The target is a nitrile hydratase beta subunit domain-containing protein from Saccharothrix.

Target sequence: MNELDERAPKPGAQPLWTEGEFANVMHLIAKEQAPRLFAIVEEYGEREDARVAGYGLAHPHHVDVNSVEGDFHLVSQSPERARQLFGISAGSRGVRTHLVWLTNLPEGDEGEG

Starting minibinder: GRLIRIAIAPDGTVDRMEFRLTPDQEARIKRFVEREAGRLDDLQRAATVNRILFETSDASLFIGYPIRLELIPN

Folding the sequences together gives this model.
Amino acid sequence: MNELDERAPKPGAQPLWTEGEFANVMHLIAKEQAPRLFAIVEEYGEREDARVAGYGLAHPHHVDVNSVEGDFHLVSQSPERARQLFGISAGSRGVRTHLVWLTNLPEGDEGEG
Amino acid sequence: GRLIRIAIAPDGTVDRMEFRLTPDQEARIKRFVEREAGRLDDLQRAATVNRILFETSDASLFIGYPIRLELIPN
């Protein structure tokens, strides 16, 4: 019985995928499993200026958010809850916060219509 | 820097904030937990932790609700 890892290719064997095919497979798998990307954006004044406070990844049952300055990482149950927590700090400075989705529209896409 | 987990439990919801601490901040928080935190309520603990984390005014986060402190060595 061969004790080697079954996944290891044999020397001299051709790979299962061409470079293009494997690149496409990697993109499909990564995209299929990707969480949704969002930002928490601070608004200064009344639509005068804006700044990103943090970036987050929304998973099915939680979110992970990192502050832009790198000071902290937040684990919360939803993107809106994370926005509210950032809003507590921003509110003490008179700054409003917004949840901005960066990953596109719902998939499955219904029709355009 | 080292990670610290600050568990926040507002009304049955638990959020976790993890900060990259300087060695000085870690030592001050550890000393606070050992010597003073047990006699304070959750809001007083949050205020003290905010001072330690944000003393330099460069920090932008204020923890304005009760927290439960949890030091996690890394």
């Amino acid at each position: 019985m061969n004790e080697l890892d079954e996944r290891a290719p044999k020397p001299g064997a051709q790979p299962l995928w061409t470079e293009g095919e494997f690149a496409n497979v990697m993109h499909l798998i990564a995209k299929e499993q990707a969480p949704r990307l969002f930002a928490i954006v601070e608004e200064y004044g009344e639509r005068e200026d804006a700044r990103v406070a943090g970036y987050g990844l929304a998973h099915p049952h939680h979110v992970d958010v990192n502050s832009v300055e790198g000071d902290f990482h937040l684990v919360s149950q939803s993107p809106e809850r994370a926005r509210q927590l950032f809003g507590i700090s921003a509110g003490s400075r008179g700054v409003r916060t917004h949840l901005v989705w960066l990953t596109n529209l719902p998939e499955g896409d219904e029709g355009e219509g | 820097g080292r990670l610290i987990r600050i568990a926040i439990a507002p009304d049955g919801t638990v959020d976790r904030m993890e900060f990259r601490l300087t060695p000085d901040q870690e030592a001050r928080i550890k000393r606070f937990v050992e010597r003073e935190a047990g006699r304070l309520d959750d809001l007083q603990r949050a205020a003290t932790v905010n001072r330690i984390l944000f003393e330099t005014s460069d920090a932008s986060l204020f923890i304005g609700y009760p927290i439960r402190l949890e030091l996690i060595p890394n």

All structures and changes in binding described here are computational predictions, not measurements.

The first mutant, R16Q/S60A/Y65E, is expected to reduce affinity relative to the starting design. Originally, the binder's Arg16 pairs its backbone with that of target Val75, while in a binder loop Ser60 makes a backbone hydrogen bond to target Ser89 and Tyr65 rests against target Leu85 and Ile88. The mutant cannot be placed reliably on the target. A charged glutamate may suit those greasy side chains poorly, though its effect can't be separated from the others.

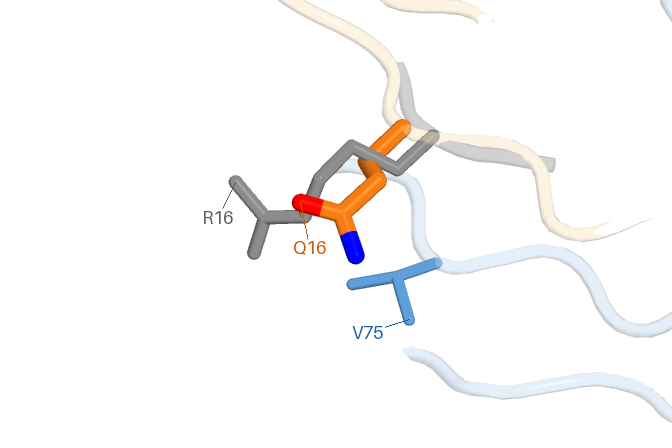
R16Q near target Val75, with the old side chain in gray, the new one in orange and the target in blue. The close-ups each come from a single predicted structure, whose polar contacts are dashed; the description keeps to bonds found in a majority of the models.

T13S/R51Q is also expected to reduce affinity, so the start remains the running best. Thr13, on the binder's second strand, leans on target Gln77, whereas Arg51, on its second helix, has no lasting contact. Serine keeps threonine's hydroxyl and drops its methyl, and glutamine removes a charge. Without a dependable model of the new complex, the cause is unclear.

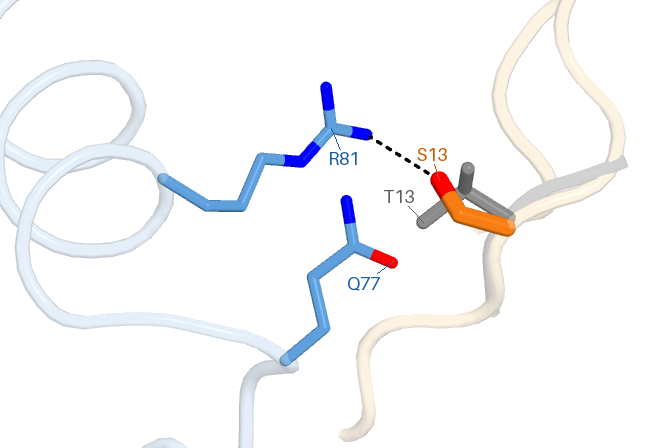
T13S with target Gln77 and Arg81.

For P10R/A59G/F62I, the prediction is lower affinity. All three positions lie in binder loops: Pro10 grazes target Arg81, Ala59 has no regular partner, and Phe62 forms a backbone hydrogen bond to target Ser89. The new binding geometry is uncertain. Losing a proline and gaining a glycine could loosen the loops, making them costlier to order on binding.

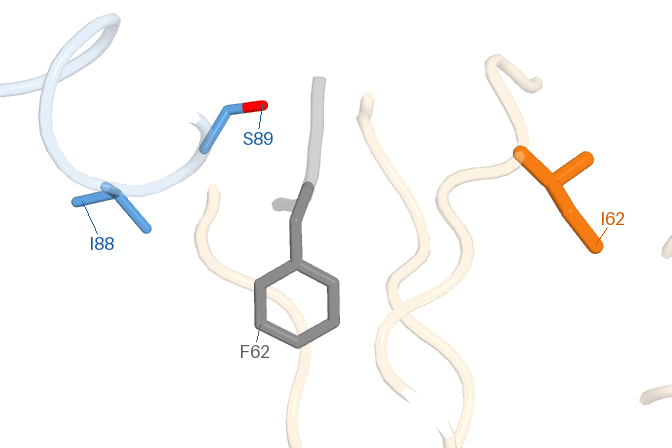
F62I overlaid on the earlier design's pose, with target Ile88 and Ser89.

Pairing T13S with a different mutation, as T13S/I63T, is expected to reduce affinity. This trims the binder side chain beside target Gln77 and makes the binder's loop residue Ile63 smaller and more polar. Ile63 has no consistent target contact to lose, and the mutant has no trustworthy placement, so the contacts offer little explanation.

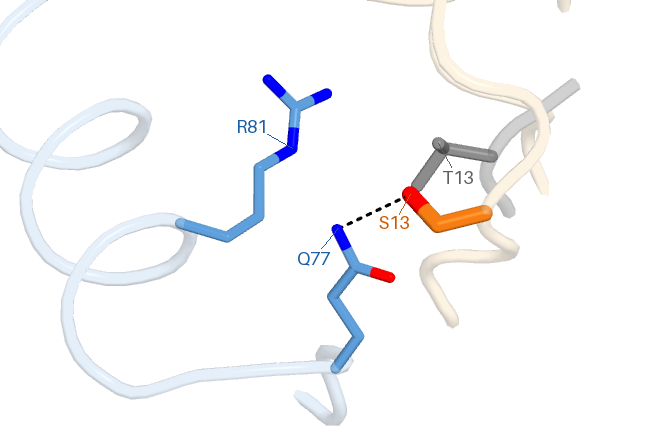
T13S beside target Gln77 and Arg81.

E18N/Y65M is predicted to bind less tightly than the start. The binder's Glu18 pairs with target His73 through backbone atoms, which asparagine also has. Methionine keeps binder position 65 hydrophobic but replaces the flat ring lying against target Leu85 and Ile88 with a flexible chain. No convincing complex emerges; either the missing ring or asparagine's low preference for strands might contribute.

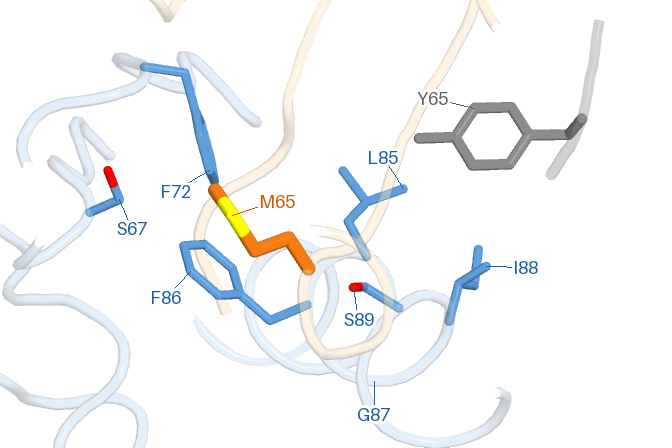
Y65M superimposed on the earlier design's pose, with target residues including Phe72, Leu85 and Ile88.

With T13E/F62Q/Y65A, affinity is expected to fall. The binder gains a negative charge at the position next to target Gln77 and loses two aromatic rings from the loop that meets target Leu85, Ile88 and Ser89. That plausibly leaves too little nonpolar surface to cover this target helix, although the new contacts can't be established.

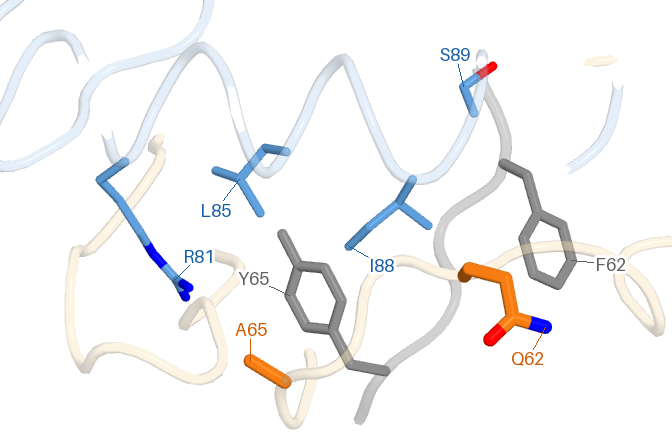
F62Q and Y65A laid over the earlier design's pose, with target Arg81, Leu85, Ile88 and Ser89.

F19N/E26R is expected to reduce affinity as well. On the binder's second strand, Phe19 meets target Phe72, while Glu26, on its first helix, makes no sustained contact. Where the mutant would sit is unresolved, but a small polar amide seems a poor substitute for an aromatic ring beside another ring.

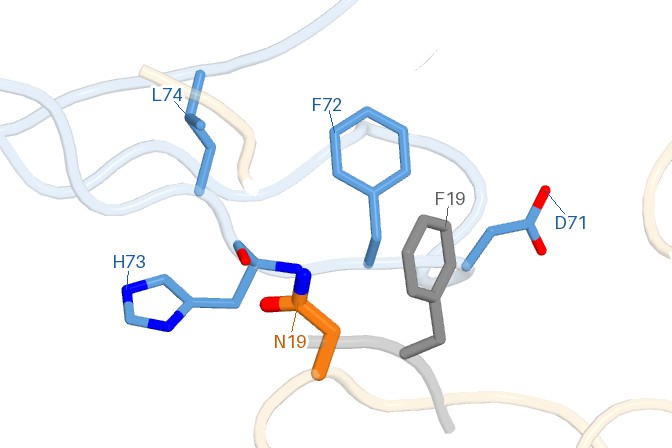
F19N on the earlier design's pose, with target Asp71, Phe72, His73 and Leu74.

T13S/S57P is expected to enhance affinity greatly. The binder's Ser13 touches target Gln77 as threonine did, and its loop position 57 has no steady contact as either serine or proline. Yet the binder shifts: its Phe54 now lies against target Ile88 and Ser89, and its Thr56 against target Ser92. In exchange, packing is lost between binder Asp15 and target Ser76, binder Leu61 and target Ser89, and binder Tyr65 and target Leu85.

Proline restricts the backbone and may hold the loop in a shape that presents its neighbours to the target helix. The two earlier losses containing T13S point toward S57P, but neither mutation is tested alone. Both carry forward in the new running best.

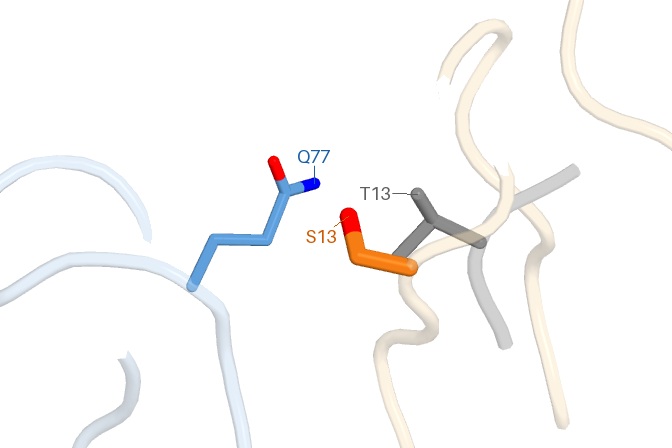
T13S and target Gln77, with the old binder overlaid on the new pose.

On this background, R16N/F54L is expected to reduce affinity sharply. The binder's Arg16 pairs with the backbone of target Val75. Its Phe54, at the end of the second helix, covers target Ile88 and Ser89 and makes a backbone hydrogen bond to target Ser92. The mutant has no reliable bound arrangement. Leucine may fail to fill the ring's space, and asparagine may unsettle the strand.

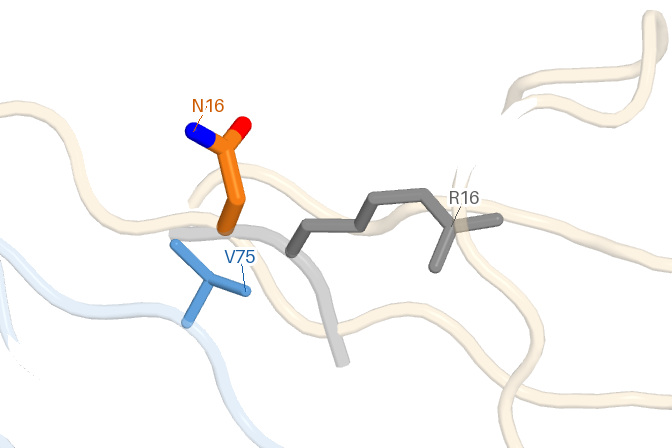
R16N next to target Val75.

E18R/F19K/E55R brings a large predicted drop in affinity. It puts positive charges where binder Glu18 pairs with target His73, binder Phe19 meets target Phe72, and binder Glu55 brushes target Ser92. The resulting contacts are uncertain, and both the lost aromatic contact and the big swing in charge are plausible causes.

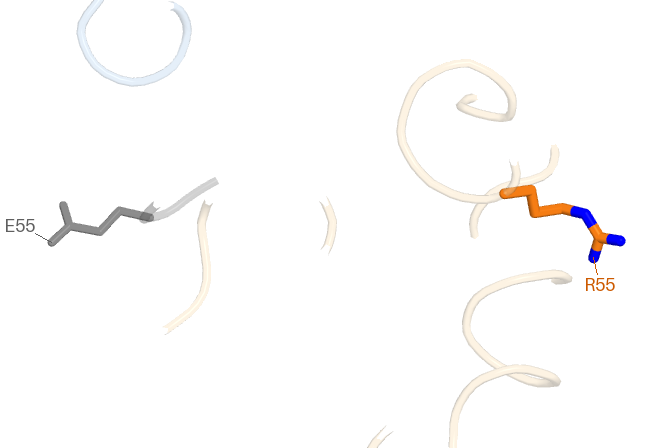
E55R overlaid on the earlier design's pose, with no target residue near enough to draw.

Next, D15N/F19I is expected to weaken binding substantially. The binder's Asp15 hydrogen-bonds to target Ser76, nestles against target Arg81 and Leu85, and forms a salt bridge with that arginine. Asparagine has a similar shape but lacks the charge, while isoleucine offers target Phe72 a branched chain instead of a ring. Either could matter, as the complex can't be modelled with confidence.

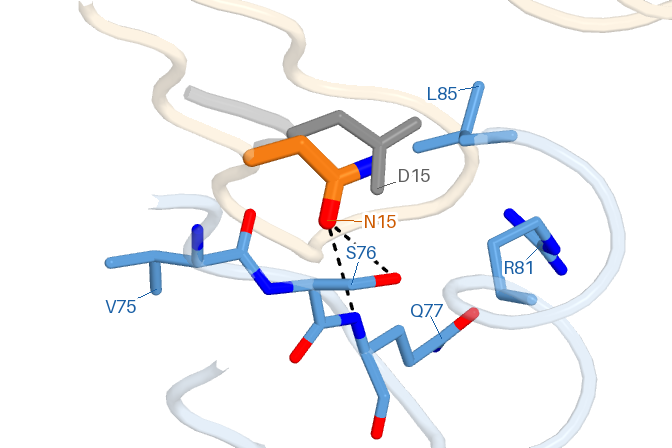
D15N among target residues including Ser76, Arg81 and Leu85.

For F54V/D58G, expected affinity is far below that of the running best. Valine has less reach than the binder's Phe54 ring, which spans target Ile88 and Ser89. Glycine replaces the binder's Asp58, which only skims target Ile88. No clear binding mode is found, perhaps because a smaller side chain and a floppier loop undermine contact with the target helix.

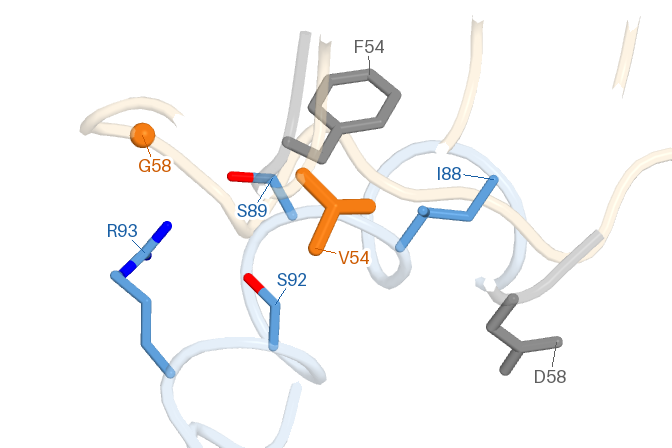
F54V and D58G on the earlier design's pose, with target Ile88, Ser89, Ser92 and Arg93.

R5M/R35N/P66R is expected to enhance affinity. These positions lie on the binder's first strand, first helix and third strand, respectively, and none holds a steady target contact before or after. Direct contacts therefore don't explain the gain, though an effect on the binder's own fold is possible. All three mutations join the running best.

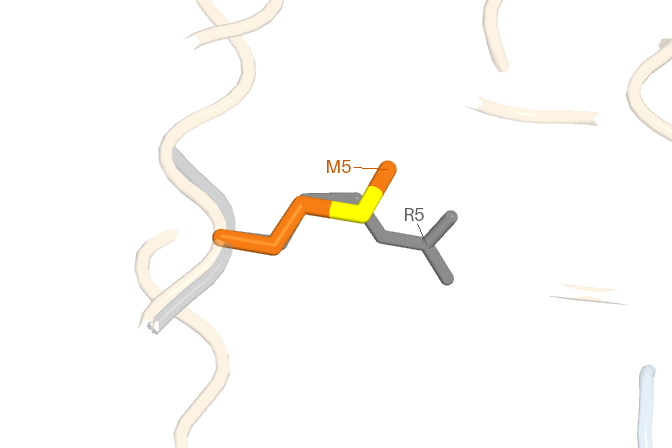
R5M, with no target residue close enough to show.

Adding M17F/E18F/Y65E is expected to reduce affinity markedly. In the running best, binder Met17 touches target Phe72 and Leu85. Phe17 keeps both and adds target Leu74, while binder Phe18 retains its backbone pairing and lies across target His73 and Val75. The binder's Phe54 also picks up target Phe72.

The losses lie elsewhere. Binder Tyr65, which in the running best leans on and hydrogen-bonds to target Arg81, becomes a glutamate with no lasting contact, despite its complementary charge. Binder Phe54 loses target Ile88 and its bond to target Ser92, and binder Arg20 loses its packing with target Asp71. Extra contact along the target strand apparently fails to make up for these.

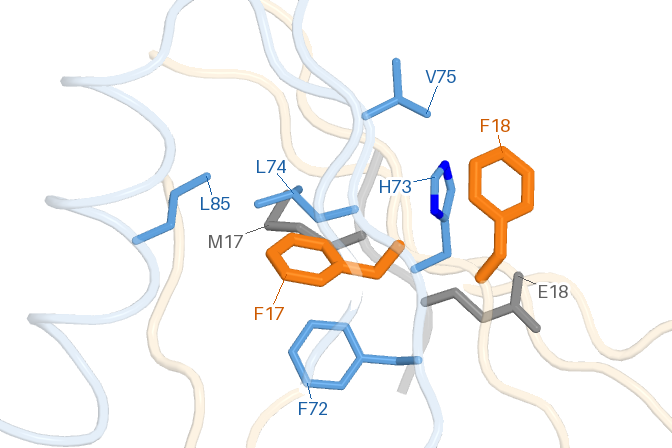
M17F and E18F with target Phe72, His73, Leu74, Val75 and Leu85.

R16E/F54N lowers predicted affinity. The binder's Glu16 keeps the backbone bond to target Val75 despite the charge reversal, and its Val14 gains a backbone bond to target Gln77. Its Asn54, however, gives up phenylalanine's contacts with target Ile88, Ser89 and Ser92. That looks the likelier cause, and it fits the losses in mutants carrying leucine or valine there.

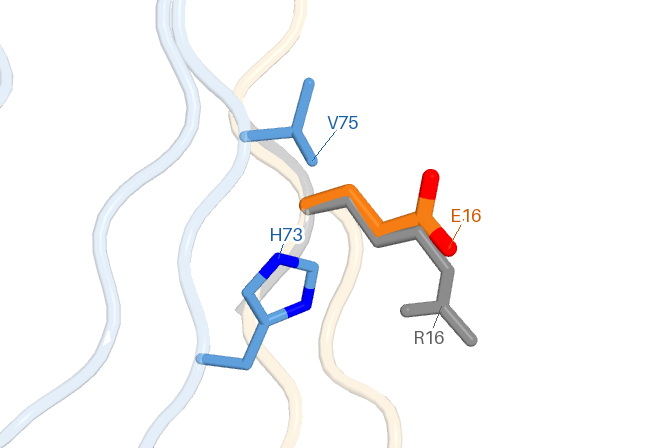
R16E alongside target His73 and Val75.

V14I/F19D/L61W is expected to reduce affinity greatly. Binder Val14 only brushes the target, but binder Leu61 fits against target Gln84, Leu85 and Ile88, with a backbone hydrogen bond to target Arg81. Tryptophan may be too bulky there, and aspartate puts a charge where binder Phe19 met target Phe72. Both ideas are tentative because the mutant's placement is unreliable.

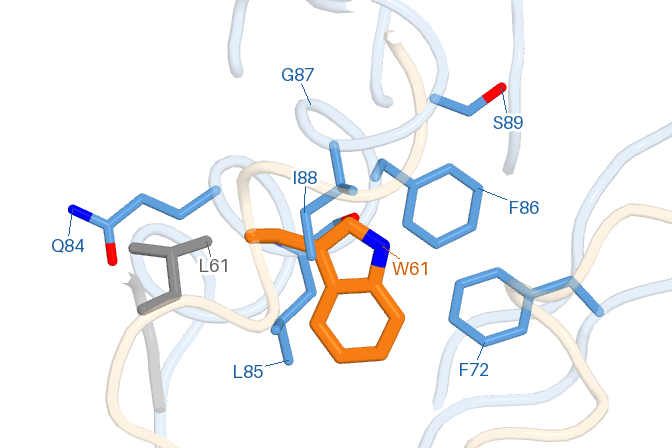
L61W superimposed on the earlier design's pose, with target residues including Gln84, Leu85 and Ile88.

With D15H/E18Q/L61R, predicted affinity falls steeply. The binder's His15 hydrogen-bonds to target Ser76 and Arg81 but loses the salt bridge, although binder Asp11 forms one with that arginine instead. Binder Gln18 preserves the pairing with target His73. Binder Arg61 bonds to the backbone of target Gln84 and Gly87 and still touches Ile88, but lacks leucine's packing against Gln84 and Leu85. Binder Phe54 also loses its bond to target Ser92, and binder Tyr65 its packing with target Arg81. The new polar contacts seem a poor trade for the original fit.

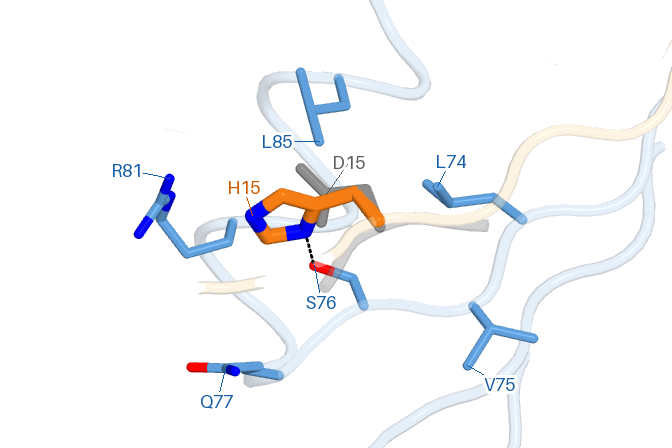
D15H with target residues including Ser76, Arg81 and Leu85.

R20H/N50E is expected to reduce affinity. The binder's His20 keeps arginine's backbone bond and packing with target Asp71, but is mostly neutral beside that acidic residue. On the binder's second helix, Glu50 presses against target Ile88, which asparagine only grazed, and Phe54 loses its backbone bond to target Ser92. That lost bond, weaker charge attraction or a carboxylate against a nonpolar surface could each contribute.

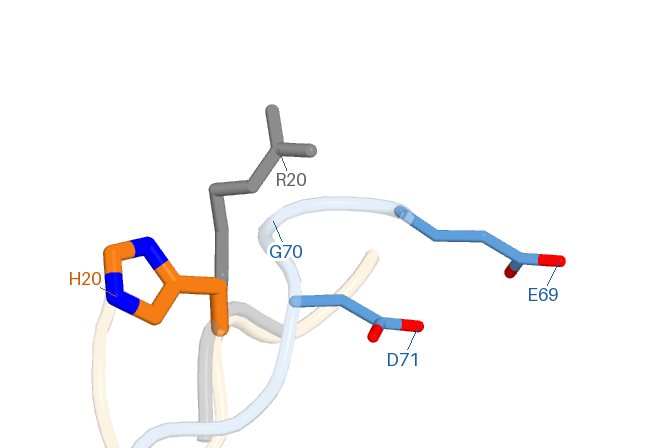
R20H near target Glu69, Gly70 and Asp71.

The best design overall carries R5M/T13S/R35N/S57P/P66R. Its interface is modelled with confidence, and its predicted affinity is far above that of the start.

Final sequence: GRLIMIAIAPDGSVDRMEFRLTPDQEARIKRFVENEAGRLDDLQRAATVNRILFETPDASLFIGYRIRLELIPN

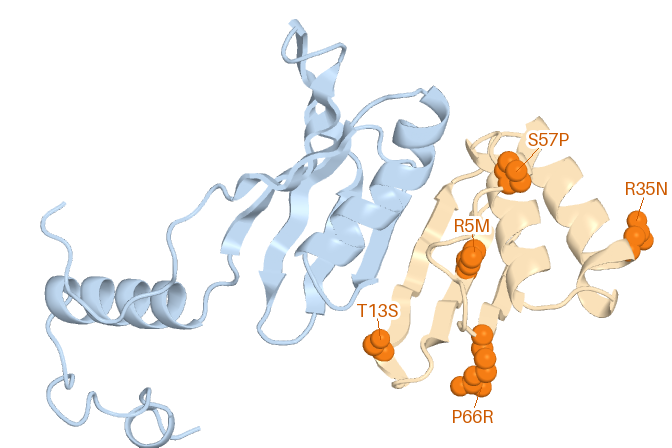
The whole final complex, with the target in pale blue, the binder in pale orange and side chains that differ from the start as orange spheres.

The predictions favor a binder that engages both the target's strand and its neighbouring helix. Along the strand, binder positions 16, 18 and 20 pair with target Val75, His73 and Asp71. These backbone bonds can survive substitution, though no mutant altering those positions comes out ahead. The favored binder side chains nearby are a small serine at 13 by target Gln77, aspartate at 15 for target Ser76 and Arg81, hydrophobic methionine at 17 for target Phe72 and Leu85, and an aromatic ring at 19 for target Phe72.

Against the helix, they favor nonpolar cover of target Leu85 and Ile88 from the binder's Phe54, Leu61 and Phe62, with its Thr56 beside target Ser92 and its Tyr65 hydrogen-bonding to target Arg81. Positions away from the contacts deserve attention too, since both predicted gains involve them, including the proline at binder position 57. Because mutations always come in groups, the cautions are inferences: avoid removing the binder's rings at 19 and 54, neutralizing its Asp15, or placing charges against the target's hydrophobic patch.